# Substitutions in an antibody against a cold-shock domain protein

The target, a cold-shock DNA-binding domain protein from Desulfocurvibacter africanus: MNPLSMPDHPSQTNIAGKAPKRRGVVVWFHERRGYGFIRDETGEDVFVSWPDILRPGFKTLAQGEQVTFTLKPGEGGRKAAEVVPLQPSAEPPPHTVNS

The starting antibody Fv: VH: DVQLQESGPSLVKPSQTLSLTCSVTGDIITVPYWSWIRKFPGNRLEYMGYVKNKETTYYNPSLKSRISITRDTSKNQYYLDLNSVTTEDTATYYCANGSGDYWGQGTLVTVSA VL: DIVLTQSPATLSVTPGNSVSLSCRASQSVLIILHWYQQKSHESPRLLIKFADERASGIPSRFSGSGSGTDFTLSINSVETEDFGMYFCQQDFGDLDTFGGGTKLEIK

Predicted complex (target, then binder):
Amino acid sequence: MNPLSMPDHPSQTNIAGKAPKRRGVVVWFHERRGYGFIRDETGEDVFVSWPDILRPGFKTLAQGEQVTFTLKPGEGGRKAAEVVPLQPSAEPPPHTVNS
Amino acid sequence: DVQLQESGPSLVKPSQTLSLTCSVTGDIITVPYWSWIRKFPGNRLEYMGYVKNKETTYYNPSLKSRISITRDTSKNQYYLDLNSVTTEDTATYYCANGSGDYWGQGTLVTVSA
Amino acid sequence: DIVLTQSPATLSVTPGNSVSLSCRASQSVLIILHWYQQKSHESPRLLIKFADERASGIPSRFSGSGSGTDFTLSINSVETEDFGMYFCQQDFGDLDTFGGGTKLEIK
């Protein structure tokens, strides 16, 4: 497998006009402020904030969680959109009461 | 749209407890964290702490023995209690949501004998 | 605690000119640095979040830049409504902290 397959890193587009889905792992997510970072398959960190997380209920992510996402246009791929967890954790979320 | 409003006394004597209420209205379903911030004379801002629920709070270490932040979910109200105040606690007190998008108007509290 | 140092303490500017305000963190906060405006008798207003993203409703003459420890708020063509205090804030560390502020005033 070649994770460094040489593009000067324009987004890889699967269909004309649609950004390709990427995979990554959540490095950390600050639950109170609603932001964090995903490390993509090239080793680069990509910013994510809660409005871009596609999950019902309180929109948060857990460290180590695997996700798919696309890159927002314009800022050279630094910010994620359409962030979807790949697998729900078998472990329940931290013991907190969500309102 | 979310609106926050601080209420409570404007004058408190030294050694007493300062108690403030933050009343919240509007669409608050996505913001479970509520914070208190104060601004001293001279424009210095200090983060005091937050509450999420009865079991999850955070307090600025400089205030830890004197501060309590609580909530009443049935009234959409959040409370600040600051014990044993001195004149150095004179400030404008604000409540705000955790992400900082919504702030109350602020209430000036003077601690004076 | 992460200390945020803002400079200058006061900026005097003629409306129409552009200015830059500096915020320096005592340790890296990545891009987790926000800018607030506070006018007299008003509550703080979020201008820029995450170093460079304008908050909703903020005019395009406001922009932010920087990462790590050095951050800049730029105001292109200052308008009379822009005078007031500007604070940076970080929430990367366990304790949110604010800078000491820059007063933007008419020259």
């Amino acid at each position: 497998m070649n994770p460094l397959s040489m593009p000067d890193h324009p987004s890889q587009t699967n269909i004309a006009g649609k950004a390709p889905k990427r995979r990554g792992v959540v490095v950390w997510f600050h639950e109170r402020r609603g932001y964090g970072f995903i490390r993509d398959e090239t080793g680069e960190d990509v910013f994510v904030s809660w409005p871009d997380i596609l999950r019902p209920g309180f929109k948060t992510l857990a460290q180590g969680e695997q996700v798919t996402f696309t890159l927002k246009p314009g800022e050279g791929g630094r910010k994620a959109a359409e962030v979807v967890p790949l697998q729900p954790s078998a472990e329940p979320p931290p013991h907190t009461v969500n309102s | 749209d979310v609106q926050l409003q601080e209420s409570g006394p404007s004058l408190v004597k030294p050694s007493q407890t300062l108690s403030l209420t933050c009343s919240v209205t509007g669409d608050i379903i996505t913001v479970p964290y509520w914070s208190w911030i104060r601004k001293f004379p001279g424009n210095r801002l200090e983060y005091m702490g937050y509450v999420k629920n009865k079991e999850t709070t955070y307090y600025n270490p400089s205030l830890k023995s004197r501060i309590s932040i609580t909530r009443d979910t049935s009234k959409n109200q959040y409370y600040l209690d600051l014990n044993s105040v001195t004149t150095e606690d004179t400030a404008t007190y604000y409540c705000a949501n955790g992400s900082g998008d919504y702030w109350g108007q602020g209430t000036l509290v003077t601690v004076s004998a | 605690d992460i200390v945020l140092t803002q400079s200058p303490a006061t900026l005097s500017v003629t409306p129409g000119n552009s200015v830059s305000l500096s915020c320096r963190a005592s340790q890296s906060v990545l891009i987790i640095l926000h800018w607030y405006q506070q006018k007299s008798h008003e509550s703080p207003r979020l201008l820029i979040k995450f170093a460079d993203e304008r908050a909703s409703g903020i005019p395009s003459r406001f922009s932010g830049s920087g990462s790590g420890t050095d951050f800049t708020l730029s105001i292109n063509s200052v308008e009379t409504e822009d005078f007031g205090m500007y604070f940076c804030q970080q929430d990367f560390g366990d304790l949110d902290t604010f800078g000491g502020g820059t007063k933007l005033e008419i020259k």

Antibody residues are labelled heavy or light and numbered sequentially along each chain. All structures and binding effects here are computed, and none is measured.

The site includes the target's loop residues Glu31, Arg32, Arg33, Phe58 and Lys79, strand residues Tyr35, Phe47 and Ser49, and helical Trp50 and Pro51. Initially, the heavy chain meets Glu31, Arg32, Arg33 and Phe58, while the light chain meets both arginines, Tyr35, Phe37, Phe47 and Lys79. Each step modifies the running best and is compared with it.

## Step 1: heavy Y33D, heavy N53W and light E53Y

What follows from moving charges and aromatic rings in both chains? Computed binding goes down, and the variant cannot be placed reliably. Heavy Tyr33 had hydrogen-bonded to target Glu31, which an aspartate might repel. Light Glu53 had a salt bridge to target Lys79 that tyrosine cannot make, while heavy Asn53 had no consistent contact. No single substitution can be blamed.

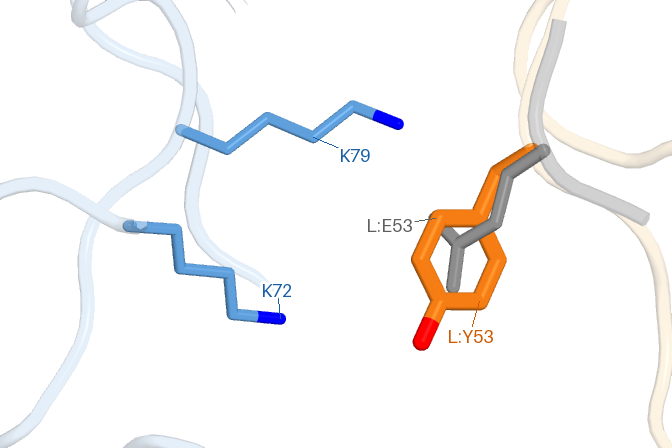
Light E53Y is overlaid on the earlier pose near target Lys72 and Lys79, with the old side chain gray, the new orange and the target blue. These views use one predicted model apiece and draw its polar contacts as dashes; the text counts only contacts that most of the models share.

## Step 2: heavy N53I and light D91K

How does a charge reversal in light CDR3 fare alongside an isoleucine in heavy CDR2? The pair sends computed binding down and leaves the pose uncertain. Light Asp91 had a salt bridge to target Arg33 and hydrogen bonds to Tyr35. Lysine would put like charges together, a plausible cause, though the change at the non-contacting heavy Asn53 may contribute.

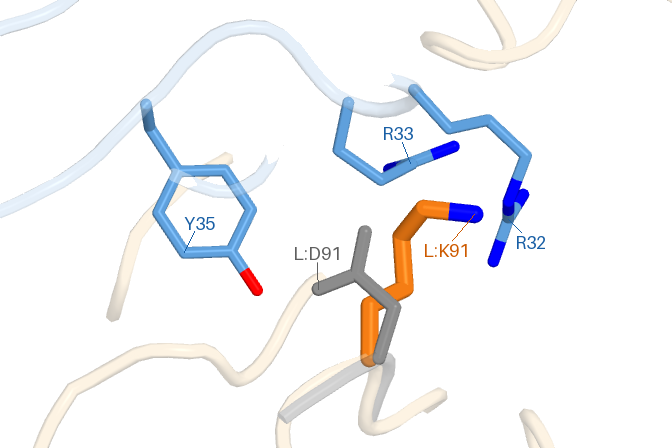
Light D91K is overlaid on the earlier pose beside target Arg32, Arg33 and Tyr35.

## Step 3: light F50K

Can lysine stand in for this CDR2 phenylalanine? Computed binding goes down, with no dependable placement. Light Phe50 had rested against target Tyr35 and Phe47. A flexible, charged chain probably covers those rings poorly, and it brings positive charge near target Lys79.

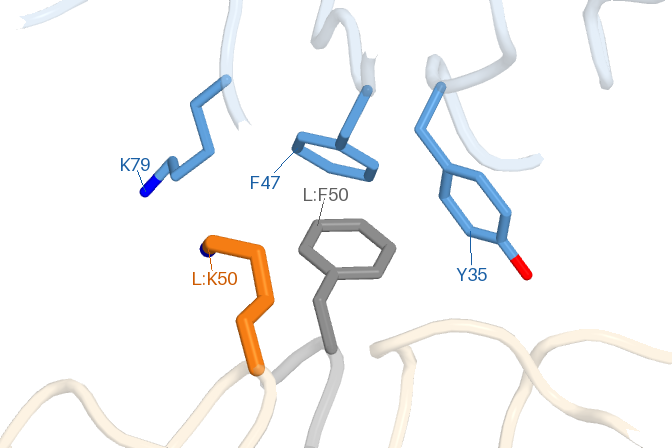
Light F50K appears with target Tyr35, Phe47 and Lys79.

## Step 4: heavy P32I and light F92L

What do aliphatic side chains do in heavy CDR1 and light CDR3? Computed binding goes up, and both carry forward into the running best. Heavy Ile32 keeps the proline's contact with target Phe58. Light Phe92 had only grazed target Trp28 and Tyr35, whereas the backbone of Leu92 hydrogen-bonds to Arg33.

The antibody also repositions. Heavy Tyr33 reaches target Phe58, and heavy Ser99 hydrogen-bonds to the target's Arg32 backbone and Trp50, although light Asp91 loses its salt bridge to Arg33. The benefit may lie in this overall fit, and neither substitution can claim it alone.

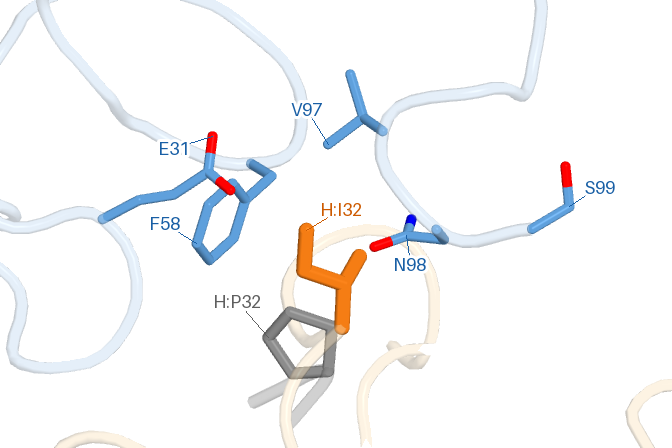
Heavy P32I appears with target residues including Glu31 and Phe58.

## Step 5: heavy I28L and light D96G

What happens when a conservative swap accompanies the removal of an acid? Computed binding goes down sharply, and no trustworthy pose emerges. Heavy Ile28 had no lasting contact, but light Asp96 formed salt bridges with target Arg32 and Arg33. Leaving those charges without this partner is the likelier explanation.

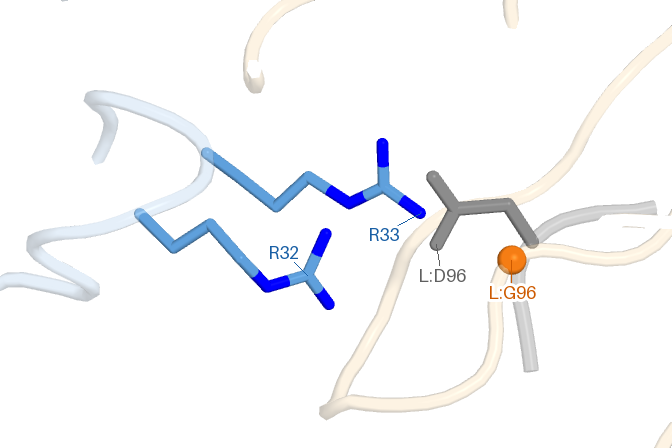
Light D96G appears with target Arg32 and Arg33.

## Step 6: light F50L

Is leucine a match for the ring at light 50? Computed binding goes down. The backbone hydrogen bond to target Lys79 survives, but contacts with Tyr35, Phe47 and Ser49 disappear. Since both lysine and leucine fall short, this patch seems to need a broad, flat ring more than hydrophobicity alone.

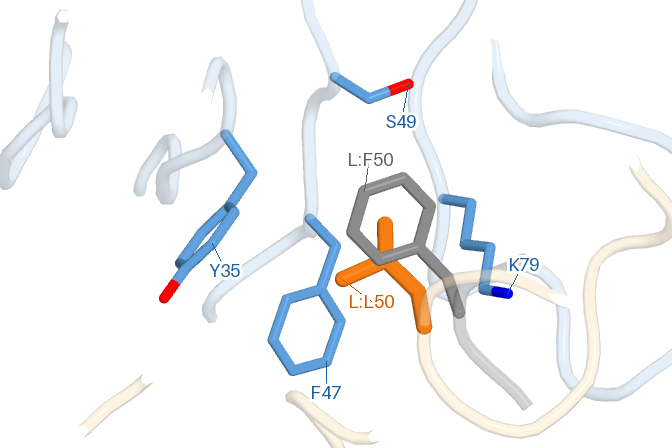
Light F50L appears with target Tyr35, Phe47, Ser49 and Lys79.

## Step 7: heavy V31N and heavy I32K

How do polar residues fare in this stretch of heavy CDR1? They bring computed binding down. Heavy Val31 had brushed target Phe58 and heavy Ile32 had leaned on it, but neither replacement holds a contact. The antibody moves, and heavy Tyr33 loses Phe58 while heavy Ser99 loses its bonds to Arg32 and Trp50. New contacts from light Leu30 to target Phe37 and light Ile31 to target Lys79 apparently cannot compensate.

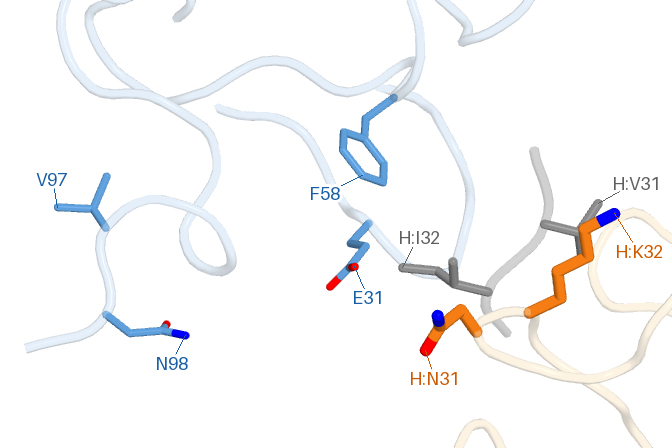
Heavy I32K and V31N appear with target residues including Glu31 and Phe58.

## Step 8: heavy Y102F, light L92M and light G93A

What do these chemically modest changes add up to? Computed binding goes down steeply, and the placement becomes unreliable. Heavy Tyr102 had only skimmed target Trp50, but light Leu92 and Gly93 both made backbone hydrogen bonds to target Arg33. Even alanine could disturb a loop shape that depends on glycine, although these substitutions cannot be separated.

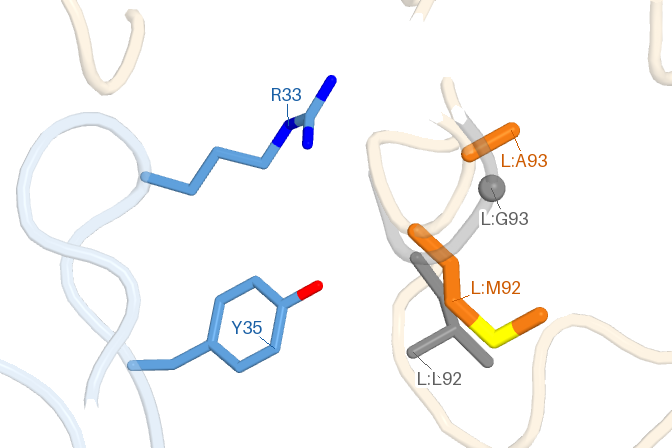
Light L92M and G93A appear with target Arg33 and Tyr35.

## Step 9: heavy Y50I, heavy D101E and light G93F

What comes of resizing side chains in separate loops? Computed binding goes down a long way, without a credible pose. Heavy Tyr50 had lain against target Arg32, heavy Asp101 had hydrogen-bonded to target Trp50, and the light Gly93 backbone had bonded to target Arg33. Losing the ring, lengthening the acid or constraining the backbone could each contribute.

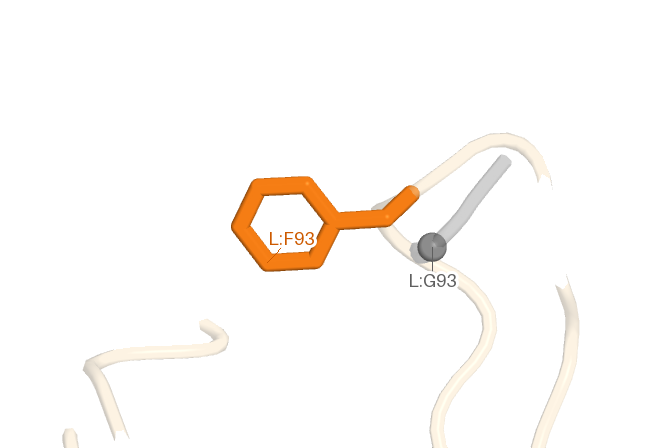
Light G93F is shown with no target residue close enough to draw.

## Step 10: heavy I32N

What does asparagine alone do at heavy 32? Computed binding goes down. The residue leaves target Phe58 and only grazes Trp50. As the antibody resettles, heavy Tyr33 loses both Glu31 and Phe58. Proline and isoleucine contact Phe58 while lysine and asparagine do not, suggesting that a nonpolar side chain anchors this loop.

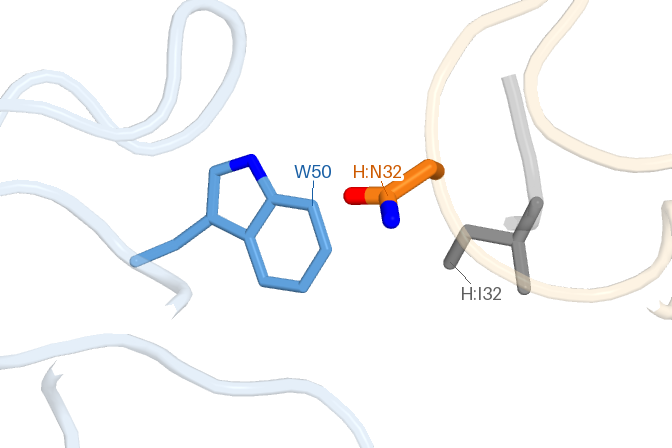
Heavy I32N appears near target Trp50, with the old binder overlaid on the new pose.

## Step 11: light G93Q

Can glutamine take the glycine's place? On its own, this substitution takes computed binding down. Light 93 and light Leu92 both lose their backbone bonds to target Arg33, and heavy Ser99 loses its bond to Arg32. Glycine probably permits a backbone shape that larger residues resist, which also fits the variants containing alanine or phenylalanine.

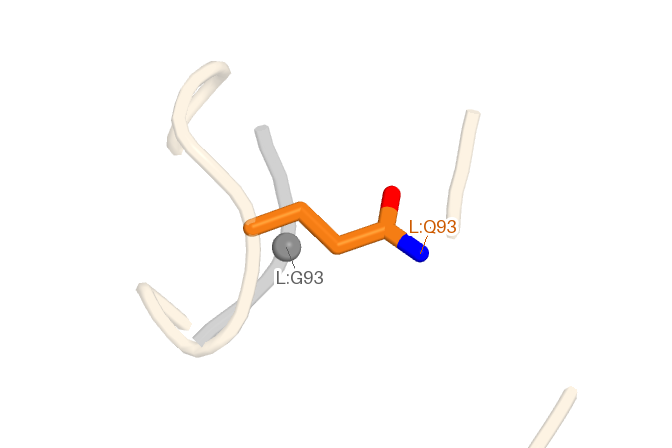
Light G93Q is shown with the old binder overlaid on the new pose and no target residue within drawing range.

## Step 12: heavy I28Y and light L92I

How does a tyrosine in heavy CDR1 combine with a leucine isomer in light CDR3? Computed binding goes down, and the pose is in doubt. Heavy Ile28 had no regular contact, while light Leu92 bonded to target Arg33 through its backbone. Isoleucine branches closer to the backbone and might strain that arrangement, but the tyrosine could also be responsible.

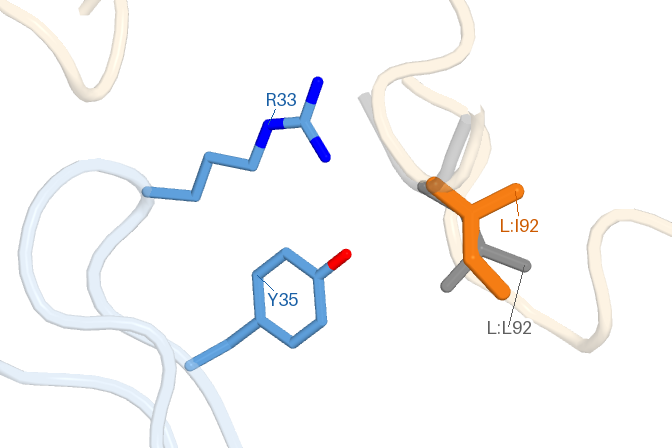
Light L92I is overlaid on the earlier pose beside target Arg33 and Tyr35.

## Step 13: light I31F

What does an aromatic ring do in light CDR1? Computed binding goes up, and light Phe31 joins the running best. Like the isoleucine before it, it sits against target Phe47. With no new partner to explain the gain, a reasonable inference is that the ring covers the same surface more fully.

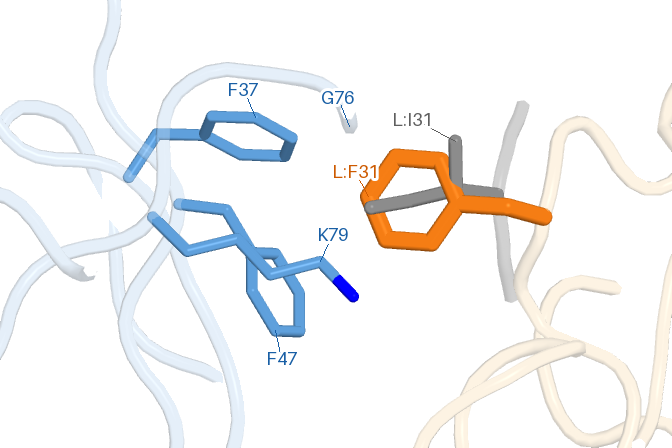
Light I31F appears with target Phe37, Phe47, Gly76 and Lys79.

## Step 14: heavy T30L, heavy S99N and heavy G100L

How do larger residues fare in heavy CDR1 and CDR3? Together they push computed binding up, and all carry forward. Heavy Asn99 keeps the serine's backbone bond to target Arg32 and adds contact with Arg33, while light Asp94 gains a backbone bond to Arg33. Heavy 30 trades contact with target Gly57 for a light touch on Phe58, and heavy 100 still has no consistent partner.

Heavy 99 and heavy Asp101 both give up hydrogen bonds to target Trp50. A closer fit around Arg33 may outweigh that loss, but no substitution is isolated.

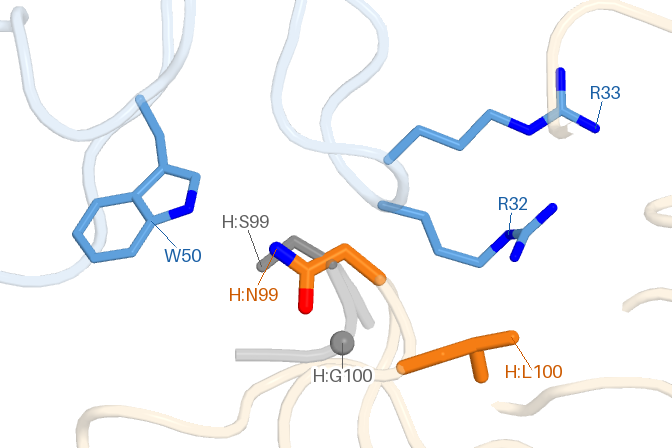
Heavy S99N and G100L appear with target Arg32, Arg33 and Trp50.

## Step 15: heavy Y33R and heavy D101S

What results from adding a positive charge and removing a negative one? Computed binding goes down markedly. Heavy Arg33 still touches target Glu31 and Arg32 but lacks the tyrosine's hydrogen bond to Glu31 and its contact with Phe58. Heavy 101 loses its faint touch on target Trp50. Heavy Tyr47 gains packing with target Arg32, and light Ile32 with target Phe47, apparently too little to compensate. The added positive charge may also suit this arginine-rich site poorly.

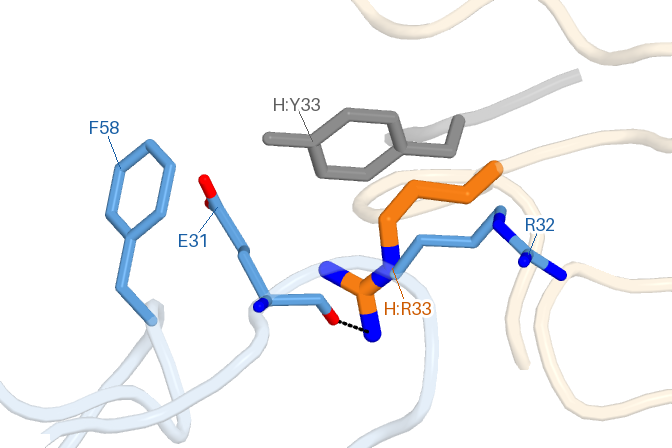
Heavy Y33R appears with target Glu31, Arg32 and Phe58.

## Step 16: heavy L30S

Does a small polar residue make a difference at heavy 30? Computed binding stays about level, and the running best keeps leucine. Leucine had brushed target Phe58, and serine brushes Gly57 and Phe58. This position seems peripheral, so its leucine probably contributed little to the previous gain.

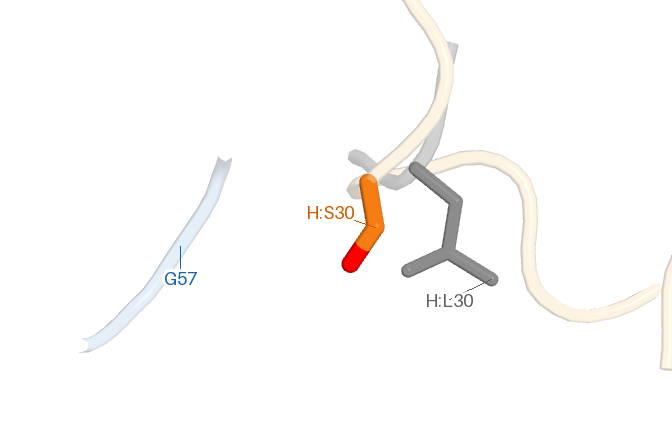
Heavy L30S appears with target Gly57.

## Step 17: heavy Y33R and light F31Y

What happens when that arginine is paired with a tyrosine in light CDR1? Computed binding goes down heavily, and no reliable pose is found. Heavy Tyr33 had engaged target Glu31, Arg32 and Phe58, and light Phe31 had met target Phe47. Both steps containing Y33R fare poorly, which casts suspicion on the arginine and leaves the added hydroxyl's effect unresolved.

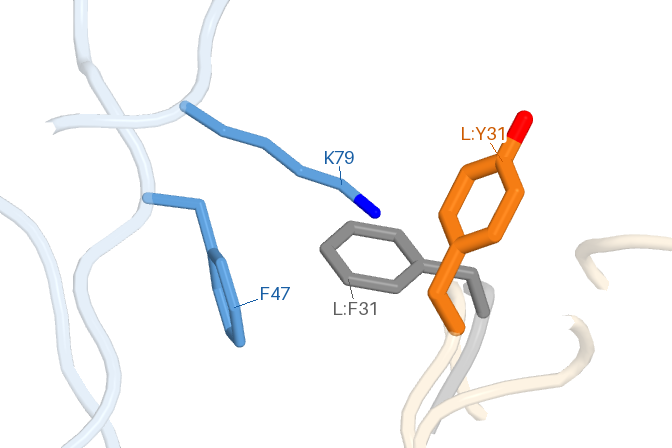
Light F31Y is overlaid on the earlier pose beside target Phe47 and Lys79.

## The final design

The best design overall comes from step 14 and carries heavy T30L, P32I, S99N and G100L with light I31F and F92L. Its computed binding is far above the starting antibody's, and its interface is predicted with moderate confidence.

Its sequence: VH: DVQLQESGPSLVKPSQTLSLTCSVTGDIILVIYWSWIRKFPGNRLEYMGYVKNKETTYYNPSLKSRISITRDTSKNQYYLDLNSVTTEDTATYYCANGNLDYWGQGTLVTVSA VL: DIVLTQSPATLSVTPGNSVSLSCRASQSVLFILHWYQQKSHESPRLLIKFADERASGIPSRFSGSGSGTDFTLSINSVETEDFGMYFCQQDLGDLDTFGGGTKLEIK

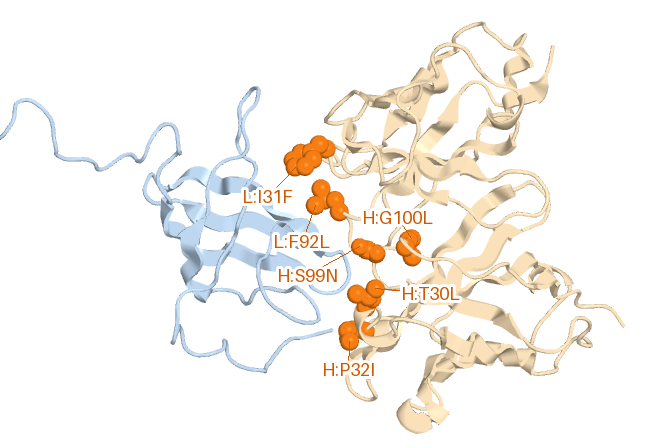
The final complex shows the target in pale blue, the binder in pale orange and side chains changed from the start as orange spheres.

## What this target wants

Around target Arg32 and Arg33, the predictions favor acids and well-placed backbone groups. Light Asp96 pairs with both arginines, the backbone of light 91 to 94 bonds to Arg33, and light 93 does best as glycine. Heavy Tyr47, Tyr50, Gly98 and Asn99 surround Arg32.

On the target's aromatic surfaces, they favor phenylalanine at light 31 and 50 against Phe47, with light Phe50 and Ile32 covering Tyr35. Target Phe58 suits a nonpolar heavy 32 beside heavy Tyr33, which also bonds to Glu31. Salt bridges from heavy Lys52 to target Glu31 and light Glu53 to target Lys79 persist, though neither is tested alone.

The predictions argue against a polar heavy 32, a side chain at light 93 and loss of the ring at light 50. On evidence from combined substitutions, they also discourage charge at heavy 33 and removal of the acids at light 91 and 96.